Researcher: The target is a cyclic nucleotide-binding domain-containing protein, with this sequence: MQSFFETVIHISPLSAESQEKLAAVMQYHEFEKGHILVKPGAVCNYLYFIEQGLSRTFYFKDDKDITDWISAENSFAVSIISFITRKPDRRGIELLEPSVLYSLHYNDLEKLCYEHHDIERLMRQLISMGMVQLQQKLDDLHFETAVNRYHTLLTTNPSFLQRVPLGMIASYLGITQETLSRIRAN

The starting minibinder is: RSRSFASREEIAELNEEASDLYDDFRDKLKDADDDDDDDKAERRREIYEEYMEAFDDILEKYAN

Predicted complex (target, then binder):
């Protein structure tokens, strides 16, 4: 729980009272590799913080499993469309390693946001940062070469190459595994 | 107009249905992959098609 508060107070300050209120509703989890946090088609009821481990967001298309996003330590895992709209989404979330997580239920967060302005400000900042990251991902796919996307991954998330299966890395970069192998050989 | 947000009970029913469908799909894929024969790719395609059809039916049922 300490890493959660260290992460979020760098994003937006929280009073001691607000920290206590969040801590009171956070739930601790230890899950094994392969555990499904969100089943495709389910409504996502929880915001997850990854203290230790790794997750991917995925969906199915044309008989294939597509990796859409990868989240590591000190970041959040959530099916954001489903979490916000309270409707099912096509995406699932799977743990790629044994993981230690904290979860926050949608209803608890809504109540705390209504009662505590600093918690609501934090949630606005988290959502805004997520939107910027998604826009950057979209821009990378539209305007960057596959080689540059790979080199950006090496710079920003070098551990992914040791922690994530190569096929999922290729899917995340929007290329085939054969193309990724060629890029890595150069 | 769209209808209001689903109740907690409606969400719980949806999530159970989606979970059962997904688990069945994964079990079928595992069984197909364990059988090392010539029509493995066609069986996988059929399993995906069946899953996606049932998946779309669930989404349509809860779209409103």
């Amino acid at each position: 729980m300490q890493s959660f508060f260290e992460t979020v107070i760098h994003i937006s300050p929280l009073s001691a009272e607000s920290q206590e209120k969040l801590a009171a509703v956070m739930q601790y989890h230890e899950f094994e590799k392969g555990h499904i946090l969100v089943k495709p088609g389910a409504v996502c009821n929880y915001l997850y913080f990854i203290e230790q481990g790794l997750s991917r967001t995925f969906y199915f298309k044309d008989d294939k499993d597509i990796t859409d996003w990868i989240s590591a330590e000190n970041s959040f895992a959530v099916s954001i469309i489903s979490f916000i709209t309270r409707k099912p989404d096509r995406r699932g979330i799977e743990l790629l390693e044994p993981s230690v997580l904290y979860s926050l239920h949608y209803n608890d967060l809504e109540k705390l946001c209504y009662e505590h302005h600093d918690i609501e400000r934090l949630m606005r900042q988290l959502i805004s940062m997520g939107m910027v990251q998604l826009q950057q991902k979209l821009d990378d796919l539209h305007f960057e070469t596959a080689v540059n996307r790979y080199h950006t991954l090496l710079t920003t998330n070098p551990s992914f190459l040791q922690r994530v299966p190569l096929g999922m890395i290729a899917s995340y970069l929007g290329i085939t595994q054969e193309t990724l192998s060629r890029i890595r050989a150069n | 107009r769209s209808r209001s947000f689903a109740s907690r009970e409606e969400i719980a029913e949806l999530n159970e249905e989606a979970s059962d469908l997904y688990d069945d799909f994964r079990d079928k894929l595992k069984d197909a992959d364990d059988d090392d024969d010539d029509d493995k790719a066609e069986r996988r395609r059929e399993i995906y098609e069946e899953y996606m059809e049932a998946f779309d039916d669930i989404l349509e049922k809860y779209a409103n």

Modeller: Every structure and outcome here is a computed estimate, and none has been measured.

Researcher: What does Y51F/M52Y in the binder's second helix do?

Modeller: It ranks about level with the starting design, which remains the incumbent. F51 lies against target F60 as the tyrosine did, so that contact needs no hydroxyl. M52 only grazed the target, whereas Y52 rests on F60 and hydrogen-bonds to target D62 and D63. Binder R8 also reaches target N107, yet these additions bring no net gain.

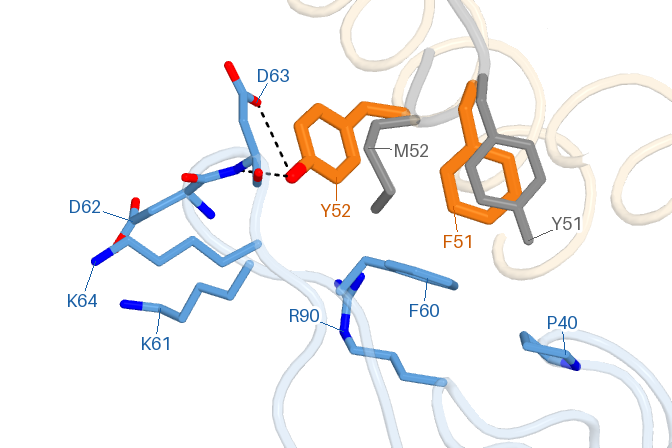
Y51F/M52Y near target F60, D62 and D63, with old side chains gray, new ones orange and target residues blue. Throughout, dashed lines are the polar contacts of just the one model drawn; the discussion ignores those that don't recur across predictions.

Researcher: And F5Y/N15D/D23E?

Modeller: That is predicted to weaken binding greatly. Position 5, in the opening loop, leaves target R86. In the first helix, N15 lay against target A42 and V43 and hydrogen-bonded to the V43 backbone, but D15 does neither, perhaps because aspartate lacks the amide's hydrogen-bond donor. E23 drops the salt bridge to target K39, and binder I11, L14 and A18 also lose contacts.

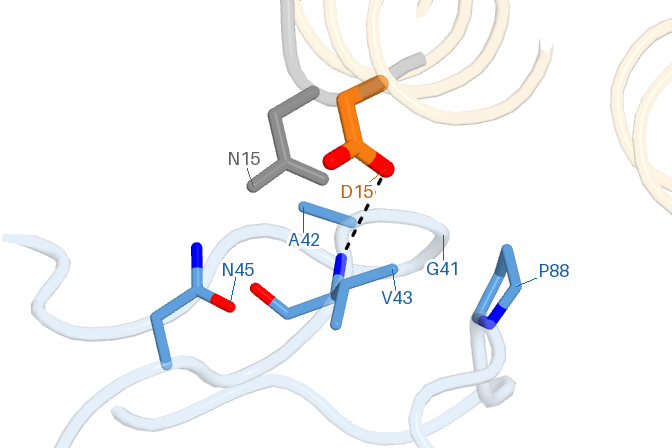
N15D beside target A42 and V43.

Researcher: How about F5P/A6L/E49A?

Modeller: It ranks better and becomes the incumbent. P5 gives up the contact with target R86, while L6 brushes target V43, R86 and P88, which alanine did not. Position 49, in the second helix, has no lasting contact before or after. These faint differences don't explain the gain, but the ring at position 5 appears dispensable.

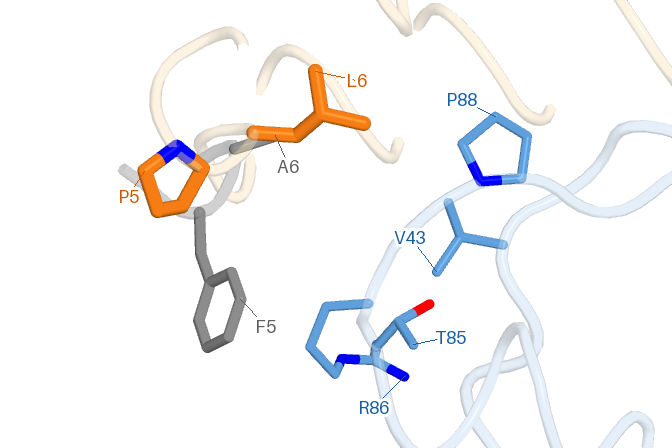
F5P/A6L near target V43, R86 and P88.

Researcher: What happens with R45K/M52Y?

Modeller: The calculation has no real preference, so the incumbent stays. In the second helix, R45 leaned on target D63, and the shorter lysine only skims it. Y52 again hydrogen-bonds to D63, but binder Y51 comes away from target F60. Gains and losses may cancel.

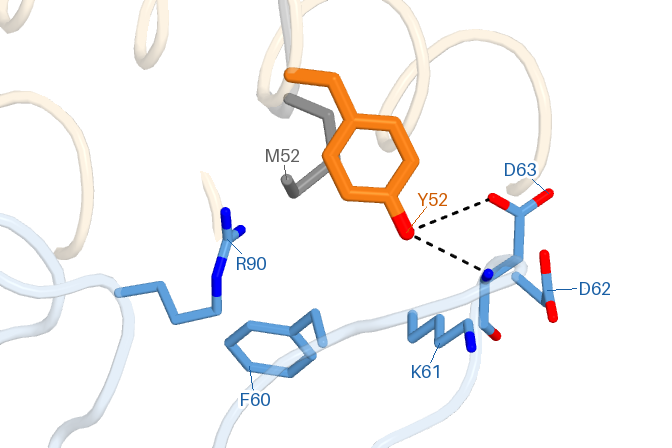
M52Y beside target F60, D62 and D63.

Researcher: What about L14F/F25V/Y48F?

Modeller: It underperforms badly in silico. F14 keeps leucine's contact with target P88 and adds A42 and V43, while F48 retains target F60 and D63 and adds D62. The visible loss is in the first helix, where F25 met F60 and the smaller valine falls short. That ring pairing may matter, though the other changes could contribute.

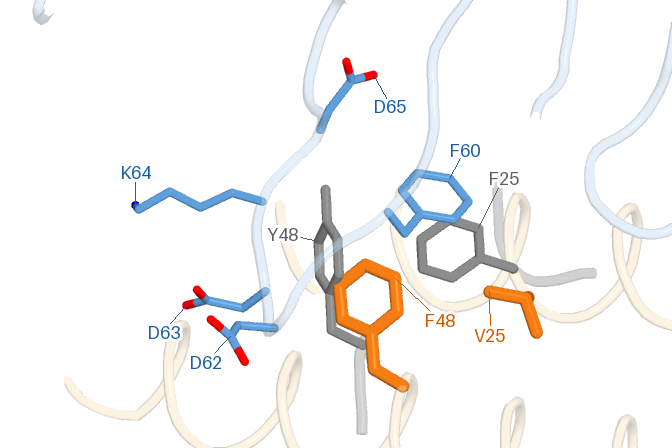
F25V/Y48F around target F60, D62 and D63.

Researcher: And Y22D/Y48P?

Modeller: It ranks far worse, and the binder can no longer be placed reliably. Y22, in the first helix, covered target I36, K39, P40, F58 and F60, while Y48 met F60 and D63. A small, charged aspartate is probably a poor cover for that largely nonpolar patch, and proline may disrupt the second helix.

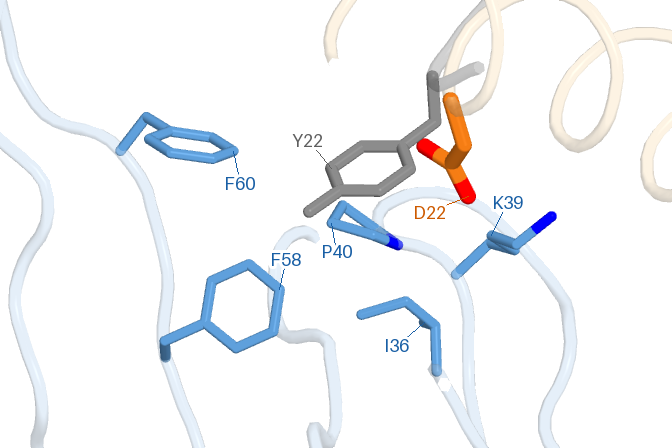
Y22D, laid onto the earlier design's pose, near target I36, K39, P40, F58 and F60.

Researcher: How does R45E/Y51Q fare?

Modeller: The calculation disfavors it. Position 45 loses target D63, plausibly because glutamate brings a negative charge toward another. Q51 loses target F60, which both tyrosine and phenylalanine could reach. Either change could be responsible.

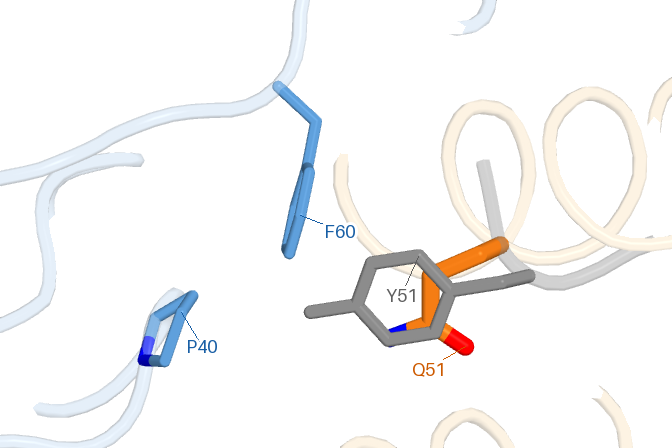
Y51Q near target P40 and F60.

Researcher: What comes of L6E/D23E/M52W?

Modeller: Binding is predicted to weaken. E6 loses leucine's light contacts with target V43, R86 and P88. E23 keeps the salt bridge to target K39 this time, so glutamate can form it. W52 settles against target F60 and R90 and hydrogen-bonds to the D62 backbone, but binder Y51 loses F60. Once more, a bulkier residue at 52 adds contacts without the design improving.

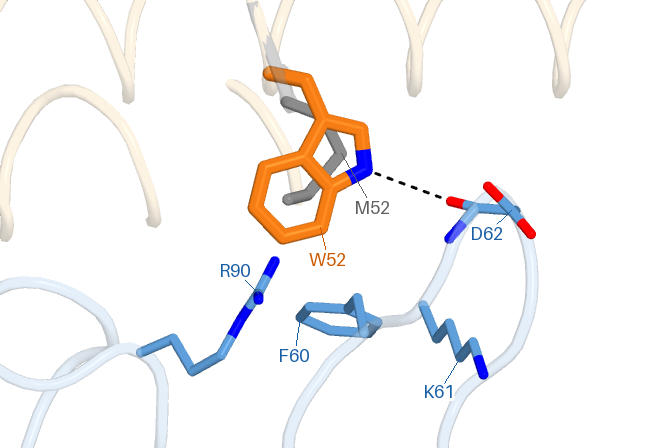
M52W among target F60, D62 and R90.

Researcher: And Y22L/F25L?

Modeller: It falls far below the incumbent in silico, with no dependable placement on the target. Both binder rings met target F60, and Y22 stretched across to I36 and F58. Leucine is still hydrophobic, so I infer that this patch also needs the reach or flat shape of a ring.

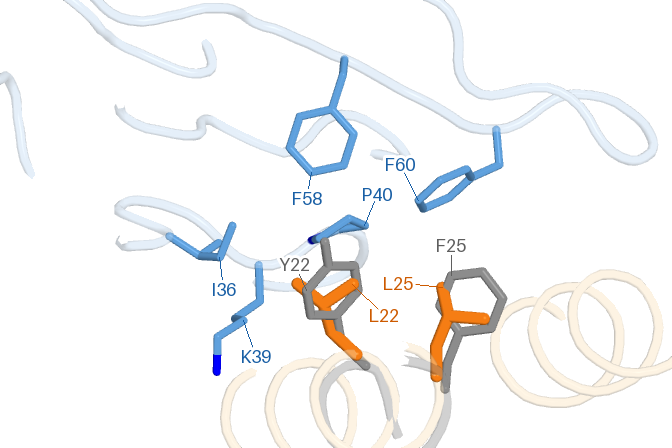
Y22L/F25L, laid onto the earlier design's pose, near target I36, P40, F58 and F60.

Researcher: What does N15H/Y22F/Y48R give?

Modeller: It is strongly disfavored by the calculation. H15 preserves asparagine's contacts, including the hydrogen bond to the target V43 backbone. F22 keeps most of the tyrosine's patch but loses target F60. R48 stays on F60 and hydrogen-bonds to the D63 backbone. Binder R26 and M52 gain contacts, while I11 and A18 lose theirs with target V43 and A42, and S19 loses its hydrogen bond to K39. The first helix may sit less well, so a ring at 22 is no guarantee.

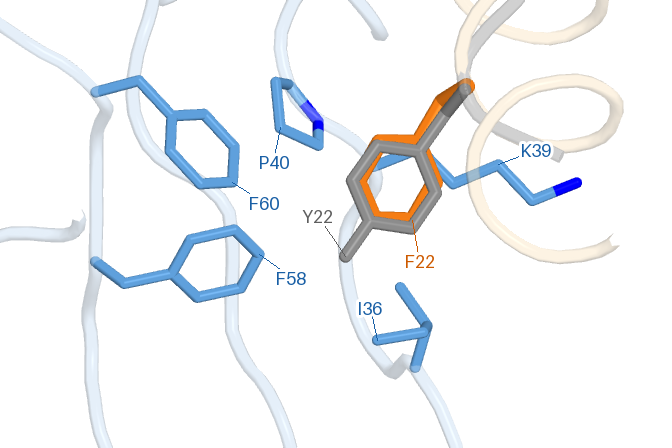
Y22F against target I36, K39, P40 and F58, with F60 also drawn.

Researcher: How about Y22L/F25M/M52R?

Modeller: A large loss of binding is predicted, and the binder's position becomes uncertain. The rings facing target F60 are gone again, and flexible methionine at 25 offers no rescue. R52 replaces a residue that only grazed the target, and its role can't be read without a trustworthy structure.

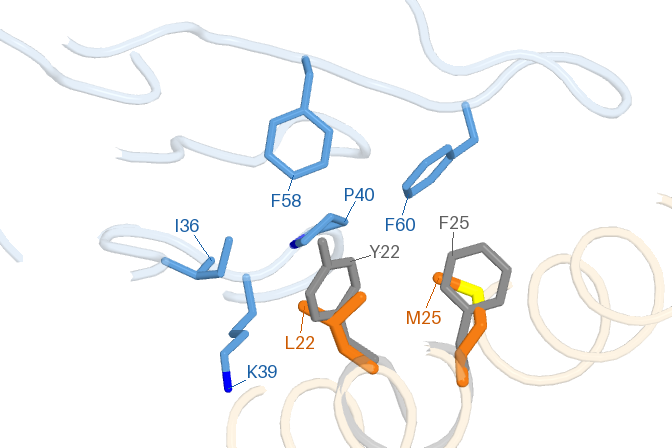
Y22L/F25M, laid onto the earlier design's pose, near target I36, P40, F58 and F60.

Researcher: What about R45K/F55V?

Modeller: It outperforms the incumbent in silico and takes its place. K45 only skims target D63, where arginine lay against it. In the second helix, F55 touched target P40, G41 and R90, while valine keeps just P40. Binder M52 now sits firmly against target F60, K61 and D62, so the smaller side chain may let the helix settle differently. R45K brought no gain alongside M52Y, which points toward F55V without isolating it.

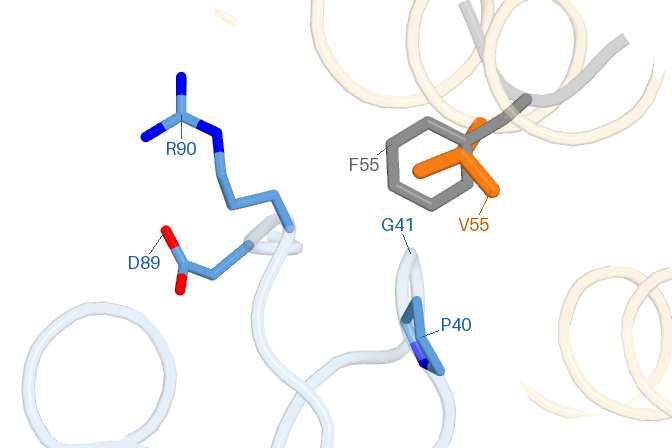
F55V near target P40, G41 and R90.

Researcher: And R8P/D31A/M52L?

Modeller: The ranking is essentially unchanged, and the incumbent stays. In the first helix, P8 loses a faint contact with target N107, and position 31 has no lasting contact either way. L52 keeps target F60 and D62 but loses K61. Binder Y48 gains D62, while V55 leaves target P40. Leucine seems a tolerable substitute for methionine here.

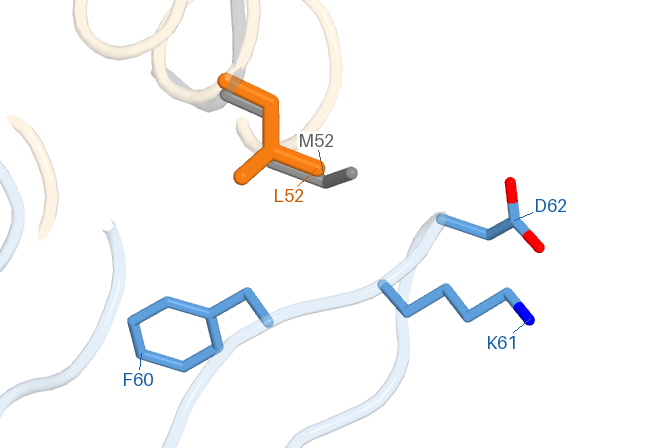
M52L beside target F60, K61 and D62.

Researcher: What does R8V/I11L/L59R do?

Modeller: It ranks worse. V8 loses the faint contact with target N107, but so did P8, at no net cost. L11 still meets target V43, now joined by binder L14. Late in the second helix, R59 keeps leucine's contacts with target P88, D89 and R90, but brings a positive charge close to R90. That repulsion is a plausible cause.

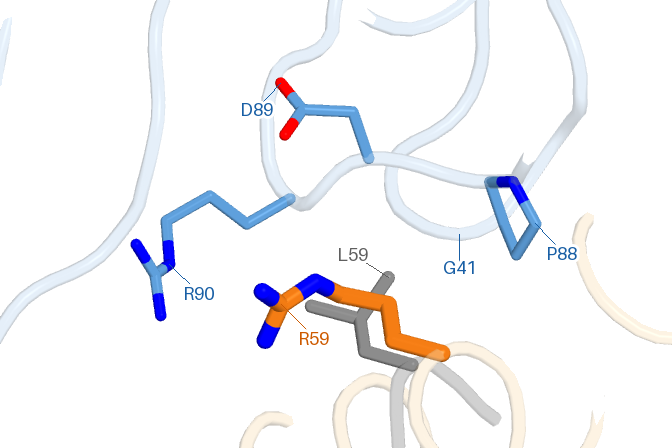
L59R beside target P88, D89 and R90.

Researcher: And L6Y/Y51S?

Modeller: It underperforms by a wide margin in silico, and the binder adopts a different pose. Y6 loses leucine's light contacts with target V43 and R86. S51 leaves target F60 and merely brushes M131. Losing a ring from the cluster around F60 may help unseat the binder, although L6Y could contribute.

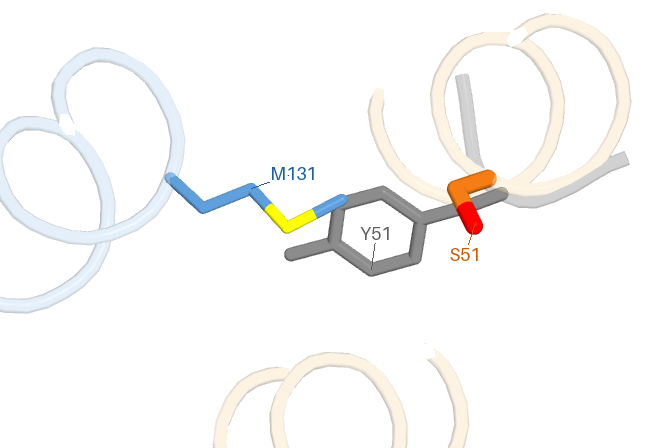
Y51S near target M131, with the old binder laid onto the new pose.

Researcher: Which design is best overall?

Modeller: The one carrying F5P/A6L/R45K/E49A/F55V, which ranks better than the start and has a confidently predicted interface: RSRSPLSREEIAELNEEASDLYDDFRDKLKDADDDDDDDKAERRKEIYAEYMEAVDDILEKYAN

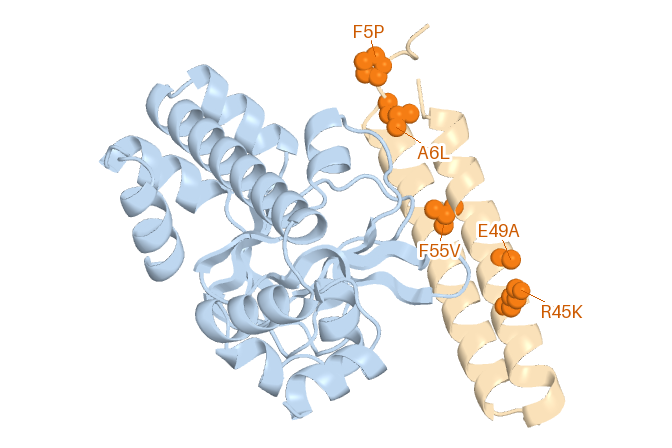
The whole final complex, with the target pale blue, the binder pale orange and side chains that differ from the start as orange spheres.

Researcher: What does this target want from a binder?

Modeller: The predictions favor aromatic side chains around target F60 and the neighboring I36, P40 and F58, supplied by binder Y22, F25, Y48 and Y51. Phenylalanine appears acceptable at 51. Beside them, they favor moderate nonpolar residues, with methionine or leucine at 52 and valine at 55. Larger rings at 52 bring no net benefit.

Along the first helix, the favored designs keep nonpolar I11, L14 and A18 against target V43, P88 and G41/A42, respectively. N15 hydrogen-bonds to the V43 backbone, while S19 and acidic D23 engage target K39. In the second helix, I58, L59 and Y62 cover target P88.

The predictions argue against removing the rings at 22 and 25, polar replacements at 51 and proline at 48. They also disfavor designs with aspartate at 15, an acid at 45 near target D63, or a positive charge at 59 near target R90. Since the changes come in groups, these preferences for individual positions remain inferences.